# Varying a minibinder against a Burkholderiaceae methyltransferase domain-containing protein

The target was a methyltransferase domain-containing protein from Burkholderiaceae.

Target sequence: MSLNFFKQWLRGPATVGAVAPSSRCLADAMADGVEAFEAIVEVGAGTGVVTDSLVRRHPSARLIVFELGDQLATELRGRFPQAHVVGGAFHANASVLQDLPAKTIIVSGLPFRSLSSDVVEPTVAAFAELLYADRARRLVQFTYQPRVPFTAPVGLCWHRIKTVWLNAPPANVWHLSSKTNWQGSDAAELGASA

Starting binder sequence: QHFDDALLNLTDEQLDATLEYAYEFANDDDDDDDEYVVSDDDREADAIARLVFEVLKAAREHLDPGDFKEFARVLIKLLAEMDVDRDRRRRQ

Predicted complex (target, then binder):
């Protein structure tokens, strides 16, 4: 996948043929429940629509943001001075994630359907490593398809928290966490069980 | 009023993308249940969406493309409105 295609995908639907309708509804659904966590790691922040929902929902969180595009990363730093913005691909820069608290949530806007396998595989491995480090951790990801973002790594399980029908196309919000989390509704408790 | 005015004025591009989602949704309802868990509230919304998409499949067979797109636009807006209202109540 070219860098320009990835940057265009993150900027909006008109540039990649995809539809990103009411992105506020999706962003709010992605941010639901983040106040239960001490740290937020956002991957693929793009223009910062989800980032804005994260900050509004949990303004005191330790916020680390990954954005591949240099211009987008610069804009994010200006808009969100409280965030530690890492310019570059997540899979290549995940080693900067040190001393994360047990209660860390990863929020990903990466378009896994559009990414090549040489990006997908190391990204999934990095997500899995973060999630294996503590059962309290969780990954939040959306898809425009009624299918999981990627096959769950061993010991982890996907939960579909909700479909955002006010999107065109509709978007599914997924949580990935440990199978042995008998509170597999922890993310769902914050978003779905209310 | 009682609803946010959340209905979308779908462009043709947005409608086509939503119909593509609906097509995949209708064809993917049985084999992936084993790979993930669905929340109870989302499962109820799934049932409603499935009925709407079955109506759209039938309508596609009987309407010319222009009439079908207008019909589909109305049903999708209604589904989104119902989902917003249900979601607002759930957050209470």
């Amino acid at each position: 996948m070219s860098l320009n295609f990835f940057k265009q995908w993150l900027r909006g639907p008109a540039t990649v043929g995809a539809v990103a309708p009411s992105s506020r509804c999706l962003a709010d659904a992605m941010a639901d429940g983040v106040e239960a966590f001490e740290a937020i790691v956002e991957v693929g922040a793009g223009t910062g629509v989800v980032t804005d929902s994260l900050v509004r929902r949990h303004p005191s969180a330790r916020l680390i943001v990954f954005e591949l595009g240099d211009q987008l990363a610069t804009e994010l730093r200006g808009r969100f001075p409280q965030a530690h913005v890492v310019g570059g691909a997540f899979h290549a820069n995940a080693s900067v994630l040190q001393d994360l608290p047990a209660k860390t949530i990863i929020v990903s806007g990466l378009p896994f359907r559009s990414l090549s396998s040489d990006v997908v595989e190391p990204t999934v491995a990095a997500f899995a490593e973060l999630l294996y480090a503590d059962r309290a951790r969780r990954l939040v990801q959306f898809t425009y398809q009624p299918r999981v973002p990627f096959t769950a790594p061993v010991g982890l399980c996907w939960h579909r928290i909700k479909t955002v029908w006010l999107n065109a196309p509709p978007a599914n919000v997924w949580h990935l966490s440990s199978k042995t989390n008998w509170q597999g509704s922890d993310a769902a408790e914050l978003g779905a069980s209310a | 009023q009682h609803f946010d005015d959340a209905l979308l004025n779908l462009t043709d591009e947005q409608l086509d993308a939503t119909l593509e989602y609906a097509y995949e949704f209708a064809n993917d309802d049985d084999d992936d249940d084993d790979e993930y868990v669905v929340s109870d509230d989302d499962r109820e919304a799934d049932a409603i969406a499935r009925l709407v998409f079955e109506v759209l499949k039938a309508a596609r067979e009987h309407l010319d493309p222009g009439d079908f797109k207008e019909f589909a636009r109305v049903l999708i807006k209604l589904l989104a409105e119902m989902d917003v209202d249900r979601d607002r109540r759930r957050r209470q």

All structures and binding changes described here were computed, and none was confirmed by measurement.

## L8N and T18S

Binder mutations L8N and T18S were evaluated together, and the predicted verdict was a large loss. T18, in helix 1, had packed against target P170, while loop residue L8 had no stable contact. The variant could not be placed reliably on the target. Both mutations removed nonpolar surface, but neither could be singled out, and the starting design remained the template.

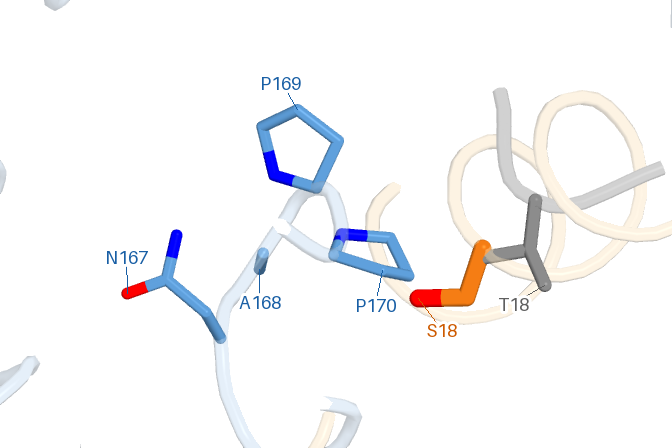
T18S near target P169 and P170, with the old side chain in gray, the new one in orange and target residues in blue. Dashes in these pictures mark polar contacts in a single prediction; only those that persist from model to model count as bonds in the text.

## N27E and D42E

With N27E and D42E, predicted binding went up. Position 27, in helix 1, made no lasting contact in either form. In helix 3, E42 kept the aspartate's packing on target I161 and K162 and its hydrogen bond to the target T163 backbone, but lost the salt bridge to target R160. These contacts did not explain the gain. The variant became the template.

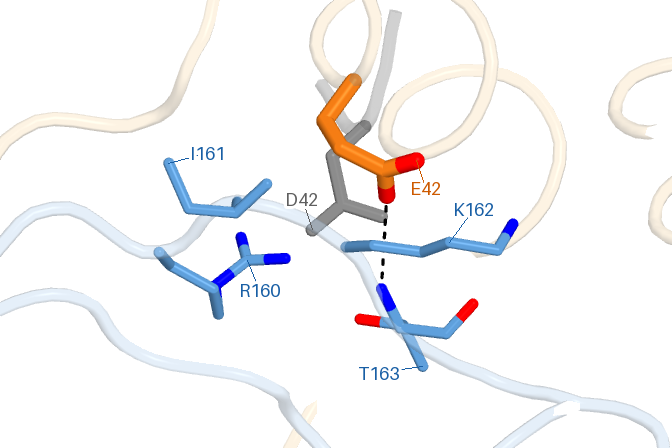
D42E beside target R160, I161, K162 and T163.

## T18M and Y21F

Swapping in T18M and Y21F left a weaker predicted binder. M18 still rested on target P170. Y21, also in helix 1, had packed against target Y144, Q145, P146, W165 and P170 and hydrogen-bonded to target N172. Phenylalanine kept that ring packing but had no hydroxyl for the bond, a plausible cost, although M18 may have contributed. The template was kept.

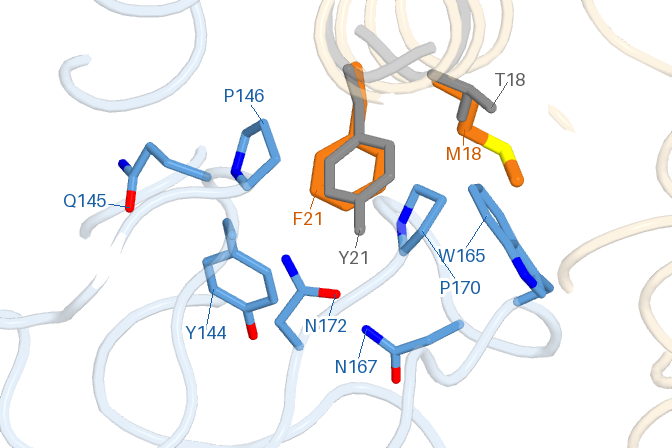
Y21F and T18M among target Y144, P146, W165, P170 and N172.

## D32E and R90V

The predicted consequence of D32E and R90V was preserved binding. Binder D32, in helix 2, had only grazed target R147, and E32 made no stable contact. Position 90, in helix 4, was disengaged with either side chain, so there was probably little to lose. Neither mutation was adopted.

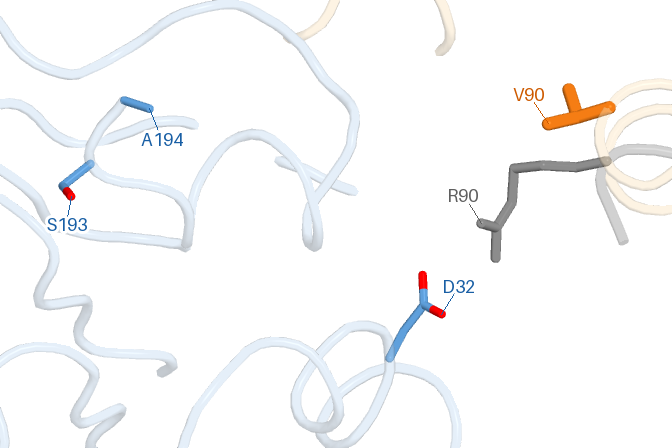
R90V with target D32, S193 and A194.

## D28M

The binder with D28M was predicted to outbind the template. This loop aspartate had no steady partner in the template, whereas methionine packed against target P146. A flexible, nonpolar side chain suits a proline ring, and the added packing probably accounted for the gain. D28M was carried forward.

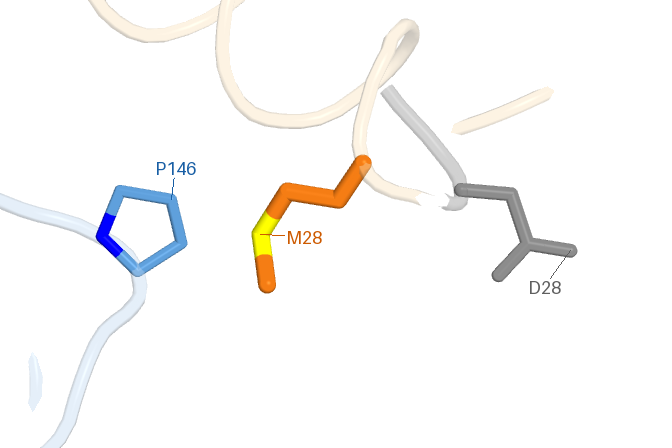
D28M near target P146, with the old binder laid onto the new pose.

## D5V

Our calculations indicated that D5V was neutral toward complex formation. Neither side chain at this position in the binder's N-terminal loop held a contact with the target, and the template stayed as it was.

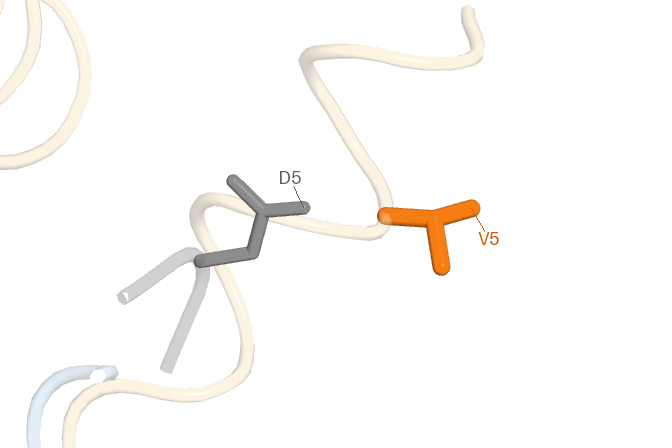
D5V, with the old binder laid onto the new pose and no target residue close enough to draw.

## F3Y

For F3Y, the predicted verdict was neutral. Both rings packed against target L166 from the N-terminal loop, and the added hydroxyl found no steady partner. Binder M28 picked up a contact with target R147, to no evident benefit. The template was unchanged.

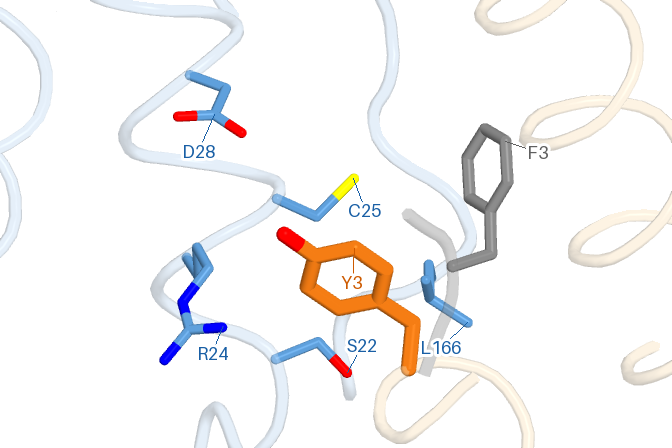
F3Y with target R24, C25, D28 and L166.

## Q14E and Y36E

With Q14E and Y36E, predicted binding went down. In helix 1, Q14 had packed on target A168, which E14 only brushed. Loop residue Y36 had lain against target V148, W158 and W174; E36 lost all three, and the binder shifted. Replacing an aromatic ring with a carboxylate at such a hydrophobic patch was the likelier cause, though it was not tested alone. Both mutations were dropped.

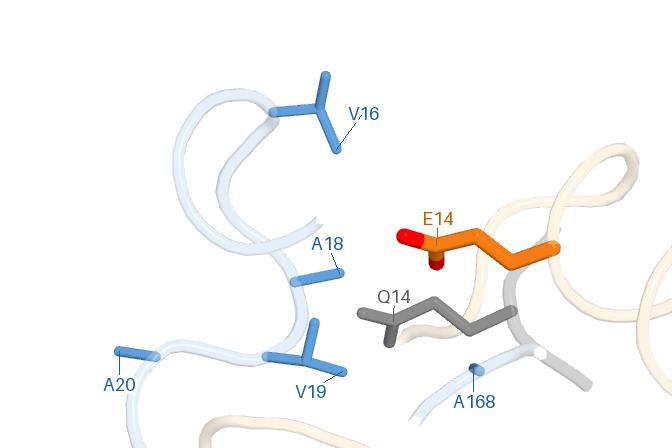
Q14E near target V16, V19 and A168.

## Y21L and D83N

Swapping in Y21L and D83N left a much weaker predicted binder. L21 reached only target Y144 and P169, giving up most of the tyrosine's packing and its hydrogen bond. In helix 4, D83 had formed a salt bridge with target K162 and packed on target W165, while uncharged N83 only skimmed target residues 163 to 165. The pose moved, and damage at both sites may have added up. The template was retained.

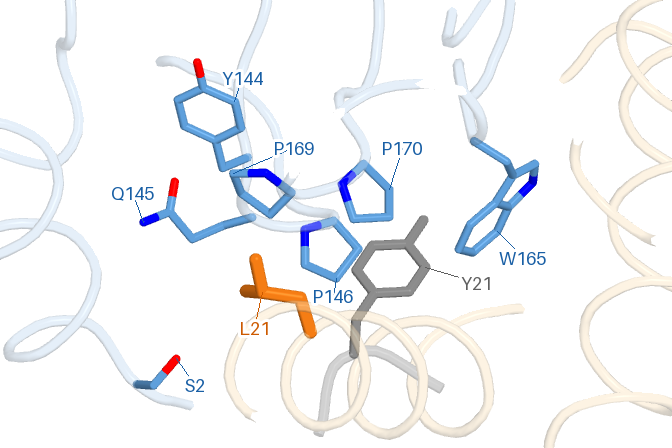
Y21L among target Y144, P146, W165, P169 and P170.

## Q14Y and Y21H

The predicted consequence of Q14Y and Y21H was weakened binding. In a shifted pose, Y14 kept target A168, added packing on target W9 and hydrogen-bonded to the target W165 backbone. H21 bonded to the target Y144 backbone and still touched W165 and P170, but lost Q145, P146 and N172. The new contacts apparently could not replace what the larger tyrosine had provided, and the variant was set aside.

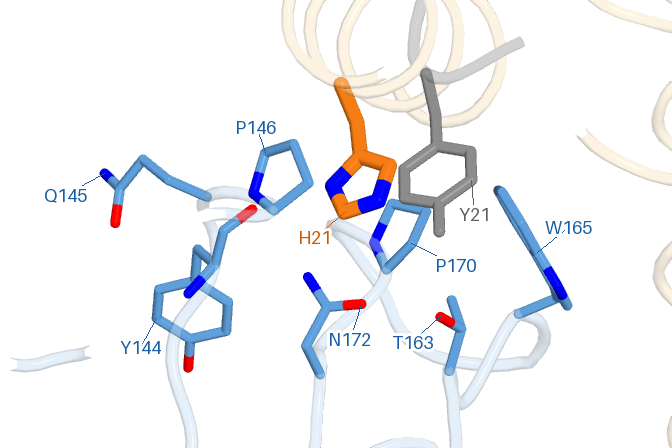
Y21H with target Y144, P146, W165, P170 and N172.

## V37D

The binder with V37D was predicted to outperform the template. Both residues at this loop position made backbone-to-backbone hydrogen bonds with target strand residues W158 and R160 and packed on target H159. Elsewhere, binder L7 and L10 gained contacts with target V19, L10 also reached target A168, and binder T18 left target P170. The mutation was isolated, but the unchanged local contacts did not reveal why it helped. It joined the template.

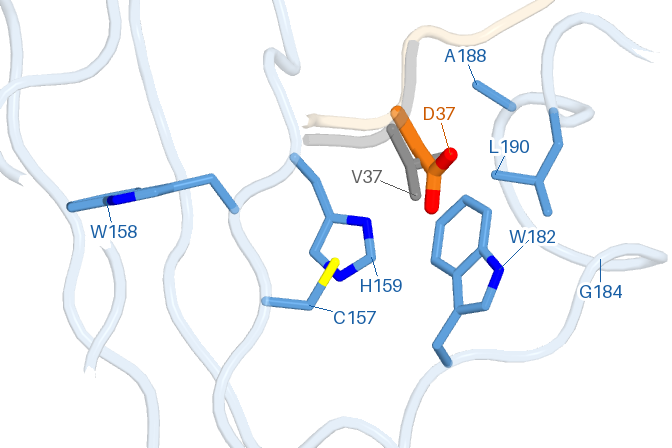
V37D beside target W158, H159 and W182.

## Y21F, E35F, A49L and D83E

Our calculations indicated that Y21F, E35F, A49L and D83E together disfavored complex formation. F21 again lacked the bond to target N172. Position 35, in helix 2, only grazed target W158 in either form, and L49, in helix 3, packed on target W165 as alanine had. E83 traded W165 for target K162, and the pose shifted. The missing hydroxyl was a recurring suspect, though confounded by the other changes. None was kept.

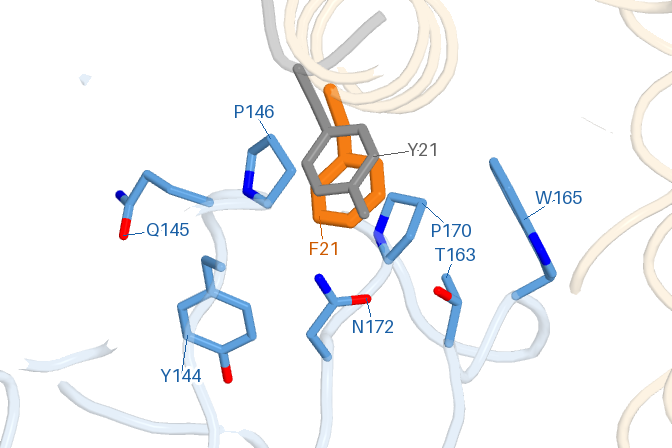
Y21F among target Y144, P146, W165, P170 and N172.

## M28E and D34W

For M28E and D34W, the predicted verdict was a loss. Binder E28 packed on target R147 instead of P146, while W34, in helix 2, was as disengaged as the aspartate before it. The binder moved, and its D32 lost a salt bridge to R147. The result fit the idea that position 28 benefited from nonpolar packing on the proline, although W34 could have shared the blame. The template stood.

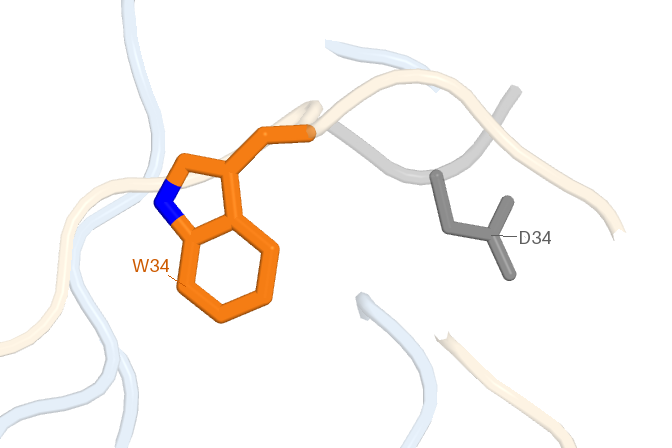
D34W, with the old binder laid onto the new pose and no target residue close enough to draw.

## D33E and D34N

With D33E and D34N, predicted binding rose. Neither helix 2 position held a target contact before or after. Binder E42 gained a salt bridge to target R160 and binder M82 packed on target W165, while L7 and L10 lost their contacts. Any effect was presumably indirect, perhaps through easing repulsion within this very acidic stretch of the binder. Both mutations were carried forward.

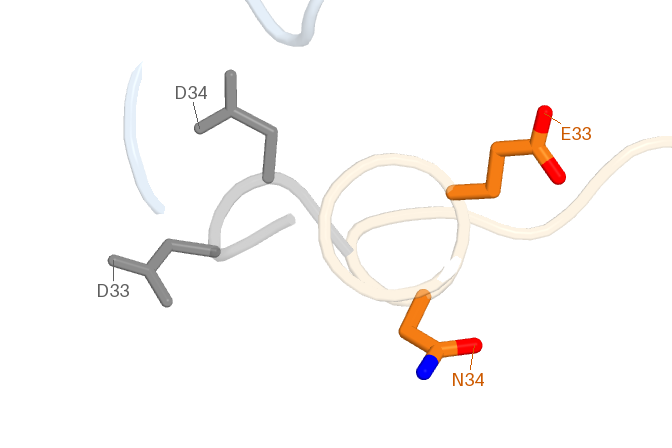
D34N and D33E, with the old binder laid onto the new pose and no target residue close enough to draw.

## F25L, D37E, E70A and R86I

Swapping in F25L, D37E, E70A and R86I left a weaker predicted binder. L25, in helix 1, still packed on target P146, and E37 kept the backbone pairing. In helix 4, position 70 stayed out of contact, and I86 lost the arginine's slight touch on target T163 and W165. The pose shifted, and the bridge from binder E42 to target R160 disappeared. No single cause stood out, and the template was kept.

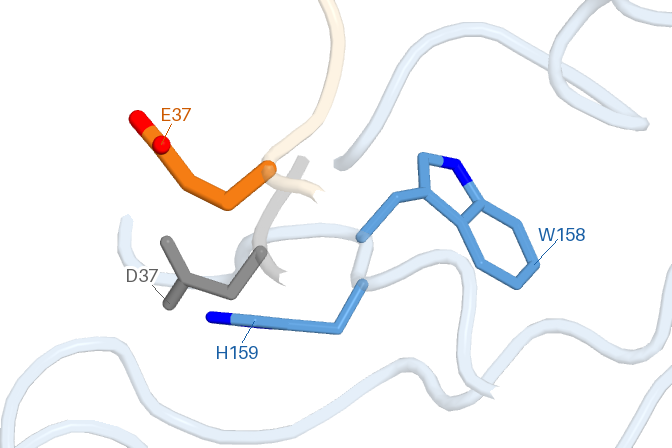
D37E beside target W158 and H159.

## A17E, M28A, D37V and D64S

The predicted consequence of A17E, M28A, D37V and D64S was greatly weakened binding. In helix 1, A17 had packed on target P169, a contact the larger, charged glutamate did not keep. A28 hardly reached target P146 and lost R147. V37 preserved the backbone pairing but undid an earlier gain, and loop position 64 had no contact either way. The pose shifted, and several losses probably accumulated. The variant was discarded.

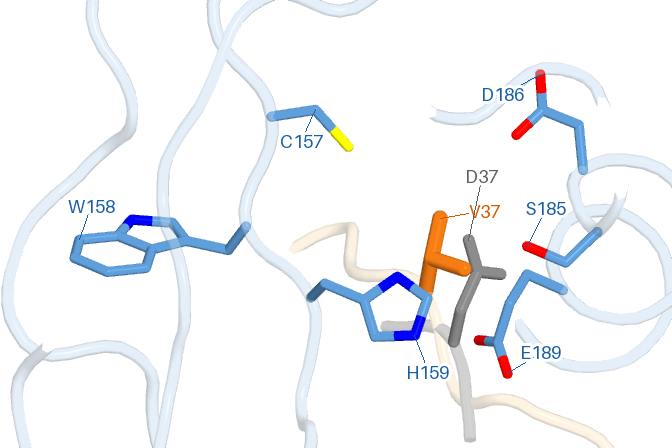
D37V with target C157, W158 and H159.

## L8F and A45M

The binder with L8F and A45M was predicted to outbind the template. F8, like leucine, had no stable contact. In helix 3, M45 packed against target W165, which alanine had only grazed. Binder A80 also gained W165 as M82 lost it, and binder D83 formed a salt bridge with target K162. Better coverage of the tryptophan was a plausible explanation, though not an isolated one. This variant became the template.

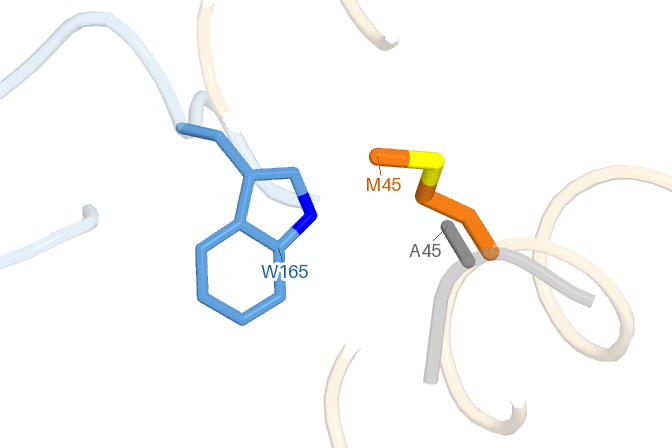
A45M beside target W165.

## F3Y, D5V, P65D and L78E

Our calculations indicated that F3Y, D5V, P65D and L78E together favored complex formation. Y3 kept target L166, added target R24, C25 and D28, and hydrogen-bonded to that aspartate. V5 now packed on L166, and binder F8 reached target N167 and A168, although M45 left W165. D65 and E78, in helix 4, made no steady contact, like the residues they replaced.

The N-terminal loop appeared to have settled onto the target. Yet F3Y and D5V had each been neutral alone in an earlier template, so the gain may have depended on their pairing, on intervening mutations or on the helix 4 changes. All four were adopted.

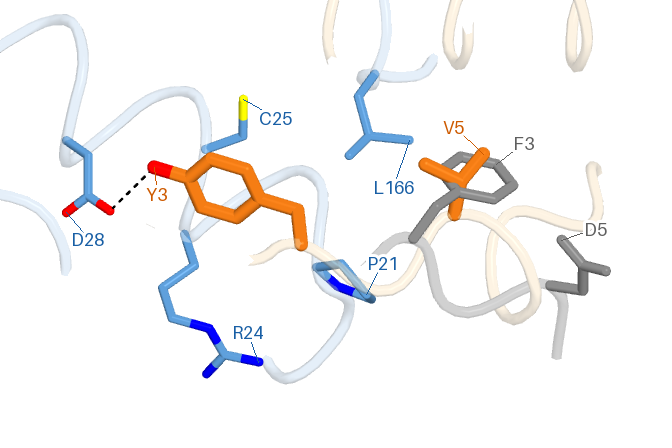
F3Y and D5V near target R24, C25, D28 and L166, with the old binder laid onto the new pose.

## The final design

That last variant was the best overall, with a confidently modelled interface and far better predicted binding than the start. It carried F3Y, D5V, L8F, N27E, D28M, D33E, D34N, V37D, D42E, A45M, P65D and L78E.

Final binder sequence: QHYDVALFNLTDEQLDATLEYAYEFAEMDDDDENEYDVSDDEREMDAIARLVFEVLKAAREHLDDGDFKEFARVLIKELAEMDVDRDRRRRQ

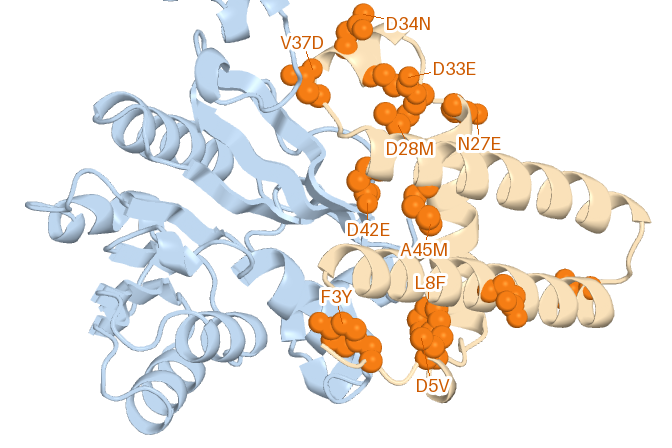
The final complex, with the target in pale blue, the binder in pale orange and side chains that differ from the start as orange spheres.

## What the predictions favor against this target

The predictions favored tyrosine at binder position 21, with its ring against target Y144, Q145, P146, W165 and P170 and a hydrogen bond to N172. Every variant that replaced it fared worse, though each carried other mutations. Nearby, they favored a small side chain at binder position 17 against target P169, and methionine at 28 against target P146.

Nonpolar binder residues A49, F53, L79, A80 and V84 covered target W165 and L166, with Y3, V5 and F8 adding to the packing on L166. Along the target's strand, the predictions favored aromatic Y36 against W158 and W174, and aspartate at 37, whose backbone paired with W158 and R160. Acidic binder residues met the target's basic ones: E24 and D32 at R147, E42 and D46 at R160, and D83 and D87 at K162.

The changes to avoid, as far as combined mutations could show, were putting charges at binder positions 17, 28 or 36, shrinking the side chain at 21 or 28, neutralizing D83, and making positions 8 and 18 more polar together.